The target is DNA polymerase subunit beta from the Terrabacteria group, possibly a single domain of it.

Target sequence: MQDIQPVKTQIPIDYKKIIEFCQRWQIAELALFGSVLRDDFQLDSSDIDVLVVFADEVKNTIEDLLDMEDELKTIFGRDVDLVERRIIEQSRNYLRRQAILNSAKAIYATP

Starting antibody Fv: VH: QITLKESGPTLVKPTQTLTLTCTVSGFSLSDSYFHWIRQPPGKALEWLGVISMLGKKKYNAAFMSRLTITKDNSKNQVVLTMNNMDPVDTATYYCARVVKGPTNSDYWGQGTLVTVSS VL: DIQMTQSPSSLSASVGDRVTITCKASQDILNYLAWYQQKPGKAPKLLIYDASKRFTGVPDRFSGSGYGTDFTFTISSLQPEDIATYFCQQYLISPRTFGQGTKLEIK

Modelled complex:
């Protein structure tokens, strides 16, 4: 298991459940971004923004991503917005792309 | 045996709300994803949205301001609601199911034509 | 949205002919590409998924190839029952989008 530096977040993270989830879905890296890493996170209403990288040759559909969001909702106790890194990297919105990629903090990564 | 059947009005006036029901038999709603897709006469299919096993939804951004997909597990029904109908929304509406498992399954209802005209 | 463009829009061929239909995506969709058959008055039926894999029960005269933006669907030996409209569909990025269709007729 790869060493994961503690990430300061506005919510507690169940790393055991995250590791199990990532292994089941063959995720190479799972990172948080957005308000969950900042002081403007609203405990009553904010969603958790999650960025993922899948292992090579893993095929996922829109439906698979919805299932992953449902599982992560159970793990985090709130709604999750799951985004695949390769889709963000293809985005023509430069400012959004840079904001996400520069701020994301990995909480799971394979060696 | 798996069946999906769309039901609801076949004629709707402009500005009215369309409600279509997809009645499912032969399996549990909790095991599947349900899509709504429509086909305007003579045109390409348009994906409207999907509802997951636990009820999470994703909508086509072009329709999301007036589109709602819900499901009722006790009635084995998936429901499409579309507000503010316009003649351009005239189409055959399909519900479709994707089953996760060792084989991909792609089951479509027979479709229902909805005409929007005054 | 990813635009899917098919060519040709219609096609006429004889029984036994090899038929080829192409589909171009407006951006890279890897191999997230399906081909559907739709007969008049019927719902579409899935033939090919992941660009090249035949769905269960699909005759082996139907095949697909391609990766990235350029995709090809082939019927190796056209049969009378293959009269239909054929669509490509991408499913990498929401919303799922479809080609405009290719109407196939038998001479």
């Amino acid at each position: 298991m790869q060493d994961i530096q503690p990430v300061k977040t506005q919510i507690p993270i169940d790393y055991k459940k995250i590791i199990e989830f990532c292994q089941r879905w063959q995720i190479a890296e799972l990172a948080l971004f957005g308000s969950v890493l900042r002081d403007d996170f609203q405990l009553d209403s904010s969603d958790i923004d999650v960025l993922v990288v899948f292992a090579d040759e893993v095929k996922n559909t829109i439906e698979d991503l919805l299932d992953m969001e449902d599982e992560l909702k159970t793990i985090f106790g709130r709604d999750v917005d799951l985004v695949e890194r390769r889709i963000i990297e293809q985005s023509r919105n430069y400012l959004r792309r840079q904001a996400i990629l520069n701020s994301a903090k990995a909480i799971y990564a394979t060696p | 045996q798996i069946t999906l059947k769309e039901s609801g009005p076949t004629l709707v006036k402009p500005t009215q709300t369309l409600t279509l029901t997809c009645t499912v038999s032969g399996f549990s709603l909790s095991d599947s994803y349900f899509h709504w897709i429509r086909q305007p006469p003579g045109k390409a299919l348009e994906w409207l949205g999907v509802i997951s096993m636990l009820g999470k939804k994703k909508y086509n951004a072009a329709f999301m301001s007036r589109l709602t997909i819900t499901k009722d597990n006790s009635k084995n029904q998936v429901v499409l609601t579309m507000n503010n109908m316009d003649p351009v929304d005239t189409a055959t509406y399909y519900c479709a199911r994707v089953v996760k498992g060792p084989t991909n399954s792609d089951y479509w209802g027979q479709g229902t034509l909805v005409t929007v005209s005054s | 949205d990813i635009q899917m463009t098919q060519s040709p829009s219609s096609l006429s061929a004889s029984v036994g002919d090899r038929v080829t239909i192409t589909c171009k995506a407006s951006q890279d969709i890897l191999n997230y590409l399906a081909w559907y058959q739709q007969k008049p008055g019927k719902a579409p039926k899935l033939l090919i998924y992941d660009a090249s894999k035949r769905f269960t029960g699909v005759p082996d005269r139907f095949s697909g190839s391609g990766y990235g933006t350029d995709f090809t669907f082939t019927i190796s030996s056209l049969q009378p029952e293959d009269i239909a409209t054929y669509f490509c569909q991408q499913y990498l990025i929401s919303p799922r989008t479809f080609g405009q269709g290719t109407k196939l007729e038998i001479k």

The site centres on a helix where hydrophobic Ile62 and Leu66 lie among the acids Glu63, Asp64, Asp67, Glu69 and Asp70, with Lys59 on the preceding loop. Target residues have no prefix. Binder residues carry H: or L: for the heavy or light chain and are numbered sequentially along each. All structures and outcomes here are computed predictions, not measurements.

## Candidate 1

H:Y33L/L:L30N scores above the starting design and becomes the baseline, the design on which further swaps are made. In CDR-H1, H:Tyr33 hydrogen-bonds to Asp67 and the Glu63 backbone, whereas leucine rests against Glu63 and Leu66. In CDR-L1, L:Leu30 only grazes Arg86, while asparagine hydrogen-bonds to Lys59.

The binder also shifts. H:Trp47 meets Ile62 and the CDR-H2 backbone bonds to Asp70, while the H:Lys100 salt bridge to Asp67 and the original CDR-L1 bonds to Lys59 and Asn60 disappear. Neither swap can be credited alone.

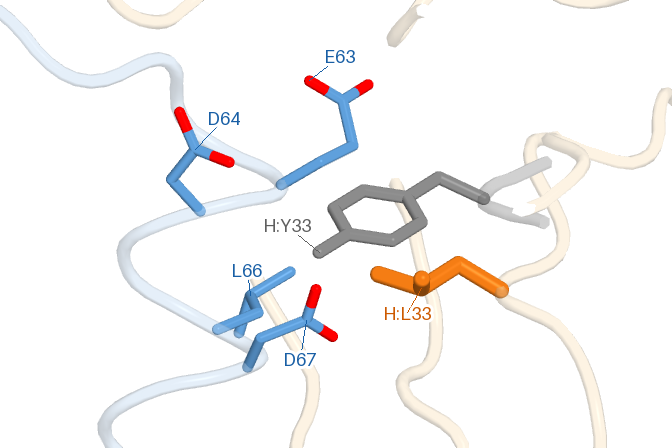
H:Y33L near Glu63, Leu66 and Asp67, with the old side chain gray, the new one orange and target residues blue. In every panel, a dashed line is a polar contact in that particular model; the text goes by what most predictions agree on, which may be fewer bonds.

## Candidate 2

H:L33A scores far below the baseline. Leucine lies against Glu63 and Leu66, but with alanine the binder cannot be placed reliably. A methyl group is probably too small to fill this space.

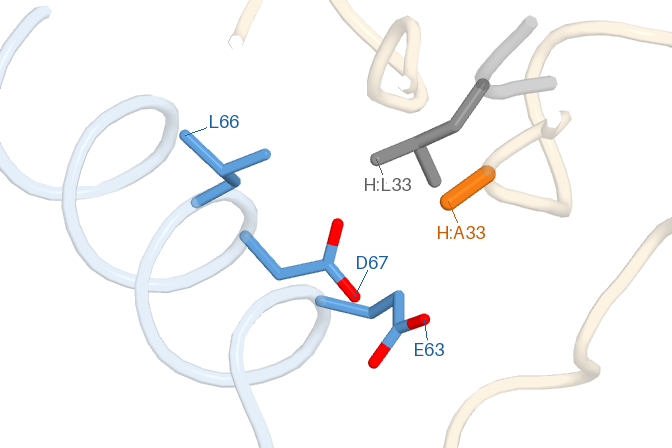
H:L33A near Glu63, Leu66 and Asp67.

## Candidate 3

With H:L54K/H:K58R in CDR-H2, the design scores below the baseline. H:Lys54 keeps leucine's contacts with Asp70 but loses Lys73, perhaps through charge repulsion. H:Arg58 reproduces lysine's contacts with Ile62, Leu66 and Glu69. A restored bridge from H:Lys100 to Asp67 does not compensate.

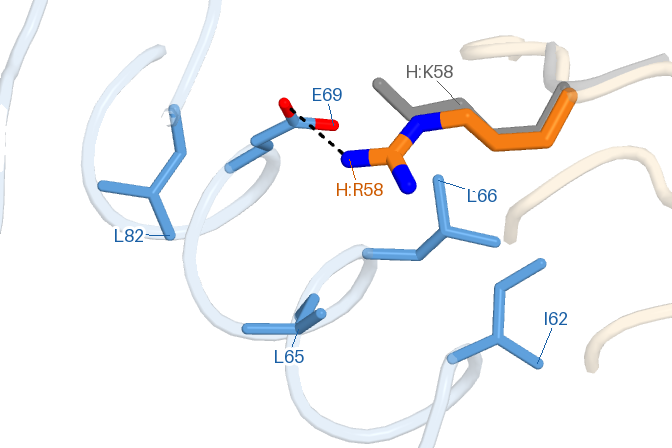
H:K58R beside Ile62, Leu66 and Glu69.

## Candidate 4

L:N30I scores below the baseline. Isoleucine still touches Lys59, but its side chain cannot make asparagine's hydrogen bond, which plausibly explains the drop.

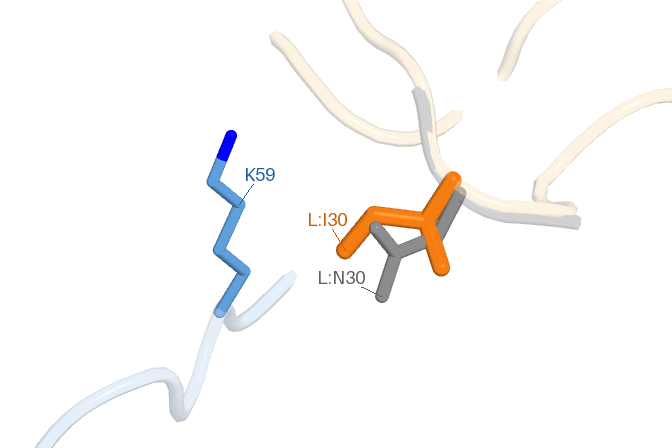
L:N30I beside Lys59, with the old binder overlaid on the new pose.

## Candidate 5

The pair H:L54E/L:N30K scores far below the baseline. H:Glu54 loses Asp70 and Lys73, L:Lys30 loses Lys59, and neither finds a stable partner. Neighbouring CDR-H2 bonds to Asp70 also vanish. Repulsion is a likely cause, since the swaps put an acid near Asp70 and a base near Lys59.

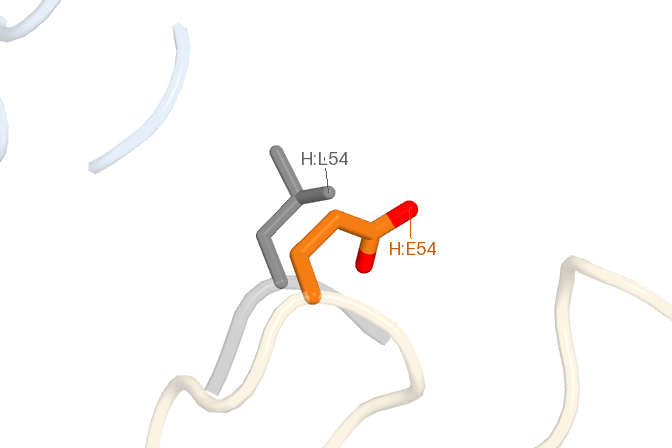
H:L54E with the old binder overlaid on the new pose and no target residue close enough to draw.

## Candidate 6

H:M53H/H:K56V, both in CDR-H2, scores far below the baseline. Beforehand, the H:Met53 backbone bonds to Asp70, and H:Lys56 runs past Leu66 and Glu69 to reach Asp81 and the Val80 backbone. Valine lacks that length and charge, but the predicted complex is too uncertain to show which swap is responsible.

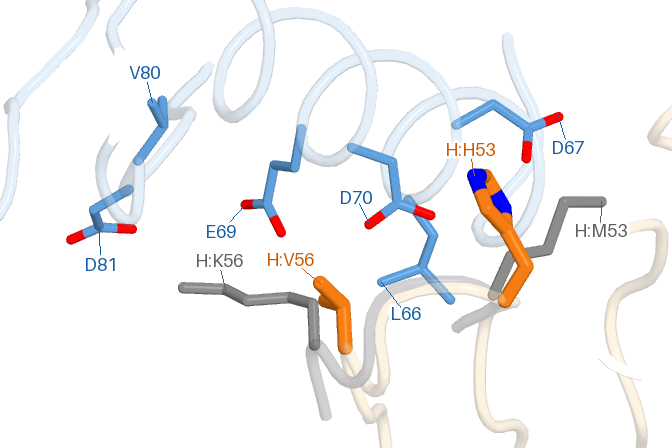
H:M53H/H:K56V near Glu69, Asp70, Val80 and Asp81.

## Candidate 7

H:M53R scores above the baseline and is carried forward. Arginine keeps the backbone bond to Asp70 and adds a salt bridge to Asp67. Its long, positive side chain appears well suited to this acidic stretch of helix.

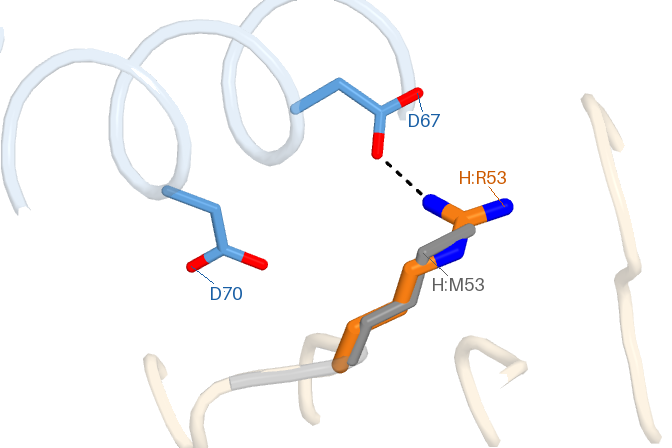
H:M53R beside Asp67 and Asp70.

## Candidate 8

H:L33I/H:P102Y scores about level with the baseline and is not kept. Isoleucine covers Glu63 and Leu66 as leucine does, suggesting that either aliphatic shape fits. In CDR-H3, tyrosine gives up proline's contact with Glu63, and elsewhere L:Ser94 leaves Ile62, with no evident net cost.

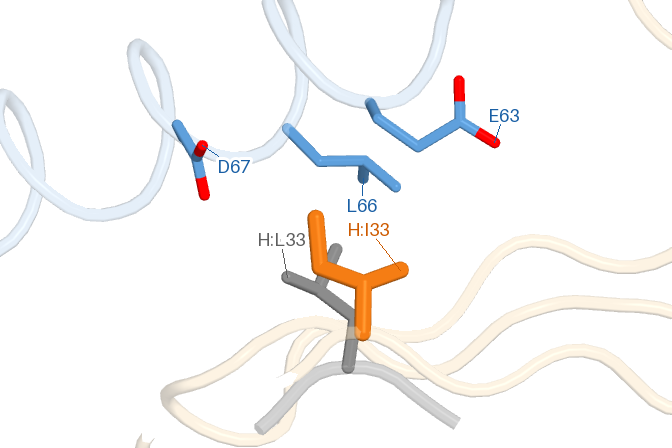
H:L33I near Glu63, Leu66 and Asp67.

## Candidate 9

After H:R53Y/L:N30Y, the design scores far below the baseline. Tyrosine cannot replace the H:Arg53 salt bridge to Asp67, and it is much bulkier than L:Asn30, which now rests against Lys59. Either change could matter, but no dependable binding arrangement emerges to tell them apart.

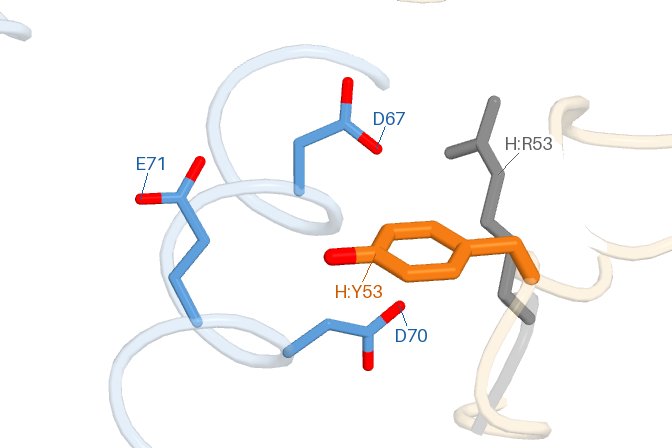
H:R53Y near Asp67, Asp70 and Glu71.

## Candidate 10

L:N30I/L:L92Q roughly ties the baseline, which stays. In CDR-L3, glutamine trades leucine's contact with Lys59 for glancing ones with Asn60, Thr61, Ile62 and Arg86. L:Ile30 touches Lys59 as asparagine does. Unlike in candidate 4, there is no hydrogen bond here to lose, which may explain the tolerance.

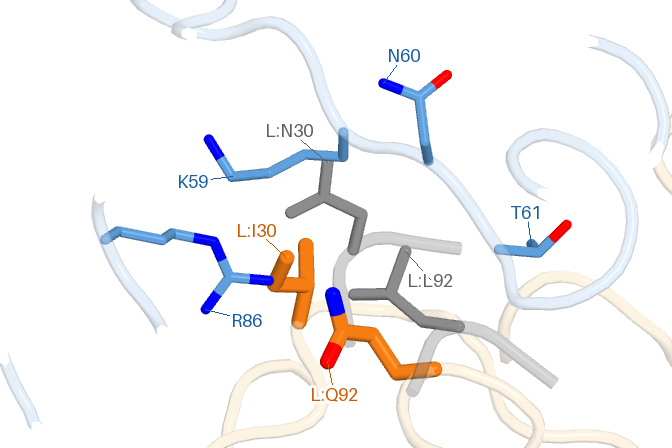
L:N30I/L:L92Q near Lys59, Asn60, Thr61 and Arg86.

## Candidate 11

H:K56R/H:K58R scores on a par with the baseline and is set aside. H:Arg56 retains the links to Val80 and Asp81, leaves Leu66 and bridges to Glu69. H:Arg58 keeps lysine's partners. Either long, basic side chain seems to serve.

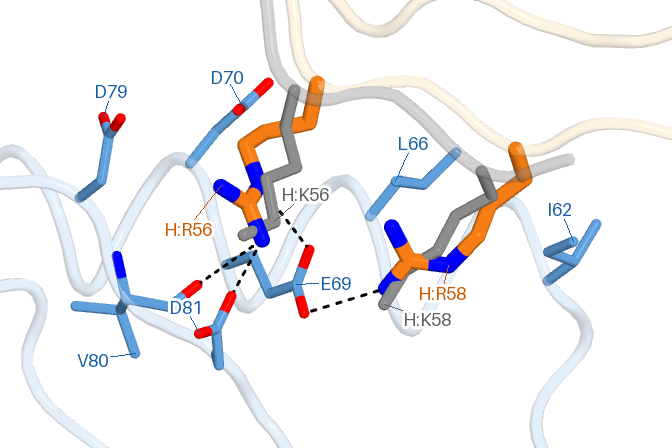
H:K56R/H:K58R near Leu66, Glu69, Val80 and Asp81.

## Candidate 12

H:L33W scores below the baseline. Tryptophan keeps leucine's partners, reaches Asp67 and bonds to the Glu63 backbone, but H:Arg53 loses its backbone bond to Asp70. The large ring may gain its contacts by displacing the neighbouring loop.

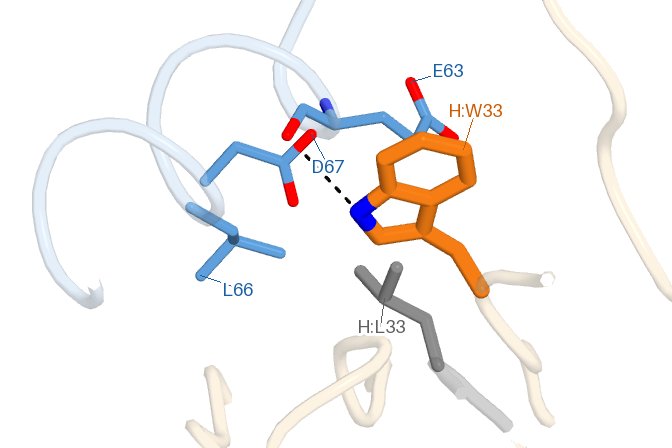
H:L33W beside Glu63, Leu66 and Asp67.

## Candidate 13

The single swap H:L54F scores below the baseline. Both residues touch Asp70 and Lys73 and bond to Asp70 through the backbone, so the contacts leave the difference unexplained.

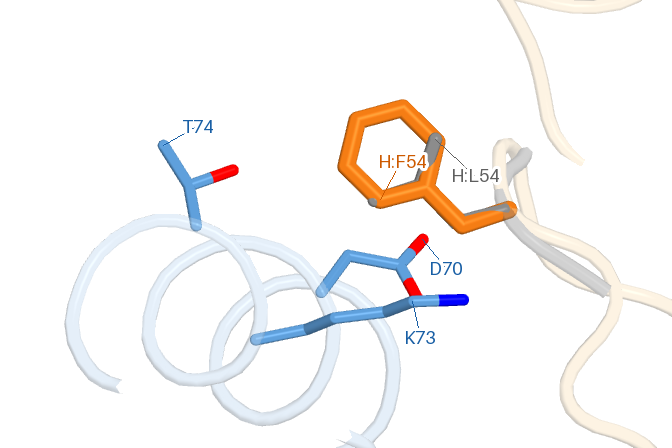
H:L54F near Asp70, Lys73 and Thr74.

## Candidate 14

L:I93D/L:R96N, in CDR-L3, scores above the baseline and replaces it. L:Ile93 has no consistent partner and L:Arg96 bridges to Glu63, while their replacements merely brush Ile62. H:Lys58 also loses its bridge to Glu69, but L:Leu92 gains a main-chain hydrogen bond with the Ile62 backbone. Better seating of the loop may outweigh the lost salt bridges, though the share of each swap is unknown.

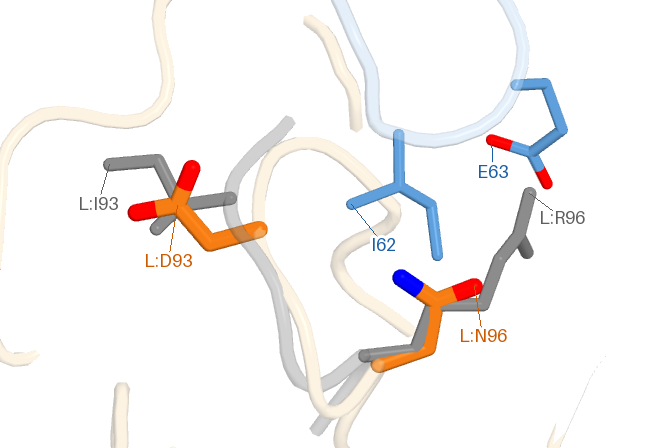
L:I93D/L:R96N beside Ile62 and Glu63.

## Candidate 15

H:L54F/L:L92Y scores far below the baseline. Tyrosine abandons leucine's contact with Lys59 and its backbone bond with Ile62, engaging Arg86, Ile87 and Gln90 instead. H:Phe54 still touches Asp70 but loses its backbone bond there. The new contacts seem a poor exchange for those on the helix.

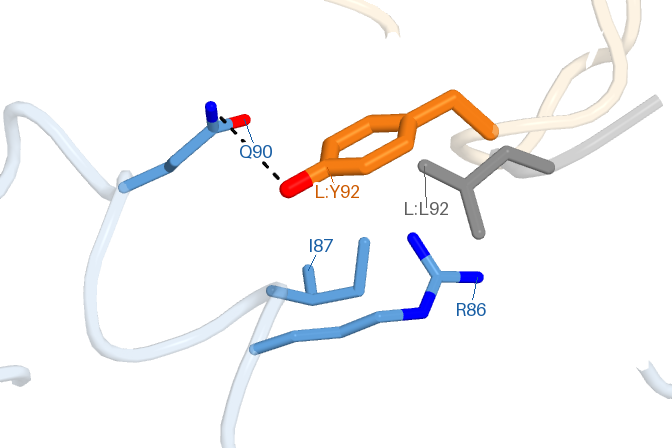
L:L92Y near Arg86, Ile87 and Gln90, with the old binder overlaid on the new pose.

## Candidate 16

Together, H:L33W/H:K58R score far below the baseline. Tryptophan exchanges Leu66 for Asp67, H:His35 stops resting against Glu63, and the H:Arg53 bond to Asp70 breaks again. H:Arg58 adds Ile62 and a bridge to Glu69, to no avail. Candidate 12 suggests that tryptophan accounts for at least part of the fall.

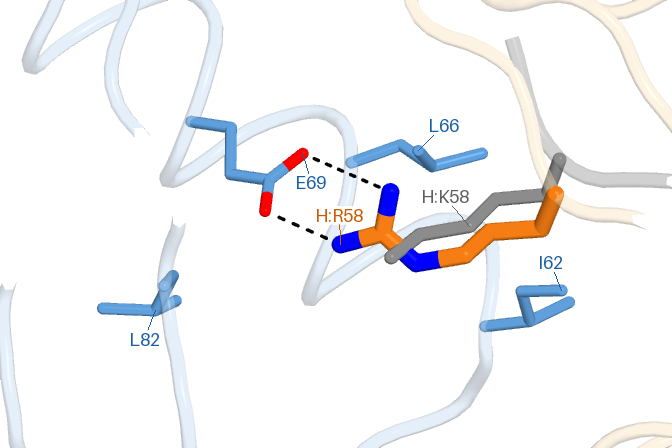
H:K58R near Ile62, Leu66, Glu69 and Leu82.

## Candidate 17

H:L33N/H:K100N scores far below the baseline. H:Asn33 hydrogen-bonds to Glu63 but loses Leu66. In CDR-H3, H:Asn100 bonds to Thr61 and touches Glu63 in place of lysine's bridges to Asp64 and Asp67. Packing by H:His35 and H:Trp47 is lost too. Small neutral amides apparently cannot stand in for both hydrophobic surface and positive charge.

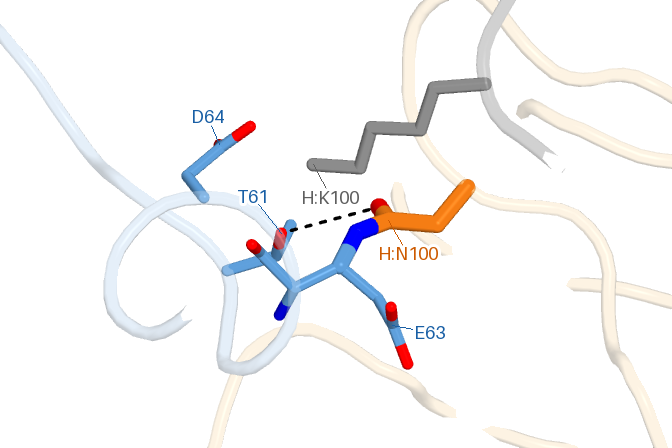
H:K100N near Thr61, Glu63 and Asp64, with the old binder overlaid on the new pose.

## Candidate 18

With H:R53W/L:Y32H, the design scores below the baseline. Tryptophan makes more contact with Asp70 but forfeits the bridge to Asp67. In CDR-L1, histidine keeps tyrosine's contact with Thr61 and its bond to the Lys59 backbone, yet no longer lies against Lys59. H:Lys56 also leaves Leu66. Any of these losses could contribute.

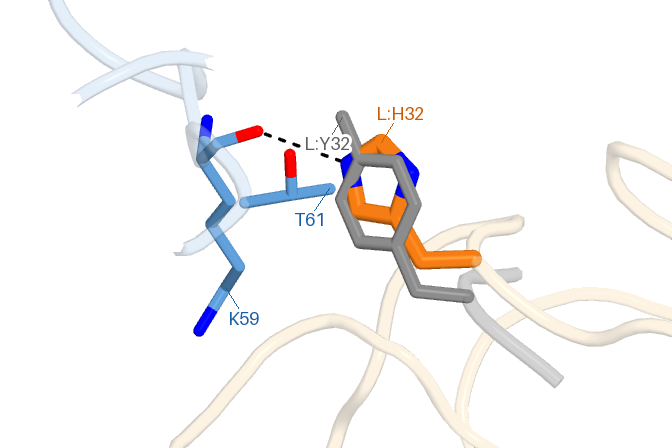
L:Y32H beside Lys59 and Thr61.

## What the target wants

The best design is candidate 14, carrying H:Y33L/H:M53R/L:L30N/L:I93D/L:R96N. It scores far above the start, and its interface is predicted with moderate confidence.

Final sequence: VH: QITLKESGPTLVKPTQTLTLTCTVSGFSLSDSLFHWIRQPPGKALEWLGVISRLGKKKYNAAFMSRLTITKDNSKNQVVLTMNNMDPVDTATYYCARVVKGPTNSDYWGQGTLVTVSS VL: DIQMTQSPSSLSASVGDRVTITCKASQDINNYLAWYQQKPGKAPKLLIYDASKRFTGVPDRFSGSGYGTDFTFTISSLQPEDIATYFCQQYLDSPNTFGQGTKLEIK

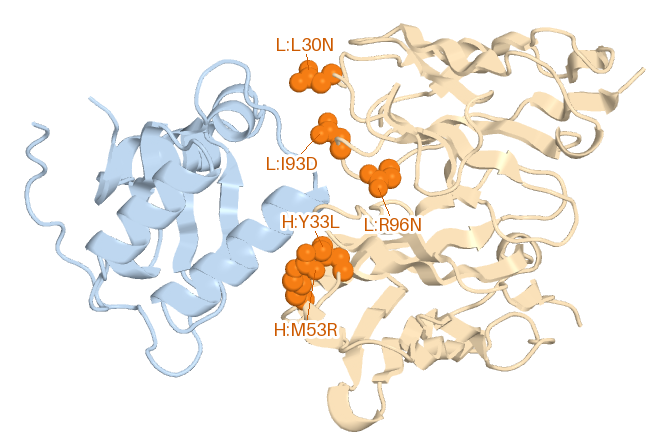
The final complex, with the target pale blue, the binder pale orange and side chains that differ from the start as orange spheres.

The predictions favor hydrophobic packing on the helix, flanked by positive charge. At H:33 they prefer a medium aliphatic side chain, leucine or probably isoleucine, against Glu63 and Leu66. Around it, the unchanged H:His35, H:Trp47, H:Val50 and H:Ser52 meet Glu63, Ile62, Leu66 and Asp70. Long basic residues suit the acids: H:Arg53 at Asp67 has the most direct support, alongside lysine or arginine at H:56 for Asp81 and H:Lys100 for Asp64 and Asp67.

Backbone bonds also appear valuable, from H:Arg53 and H:Leu54 to Asp70 and from L:Leu92 to Ile62, the latter arising with L:Asp93 and L:Asn96. L:Asn30 and L:Tyr32 cover the Lys59 loop.

The predictions disfavor alanine or tryptophan at H:33 and phenylalanine at H:54. On the weaker evidence of paired swaps, they also argue against charge at H:54, aromatics at H:53 or L:92, and removing the positive charge at H:56 or H:100.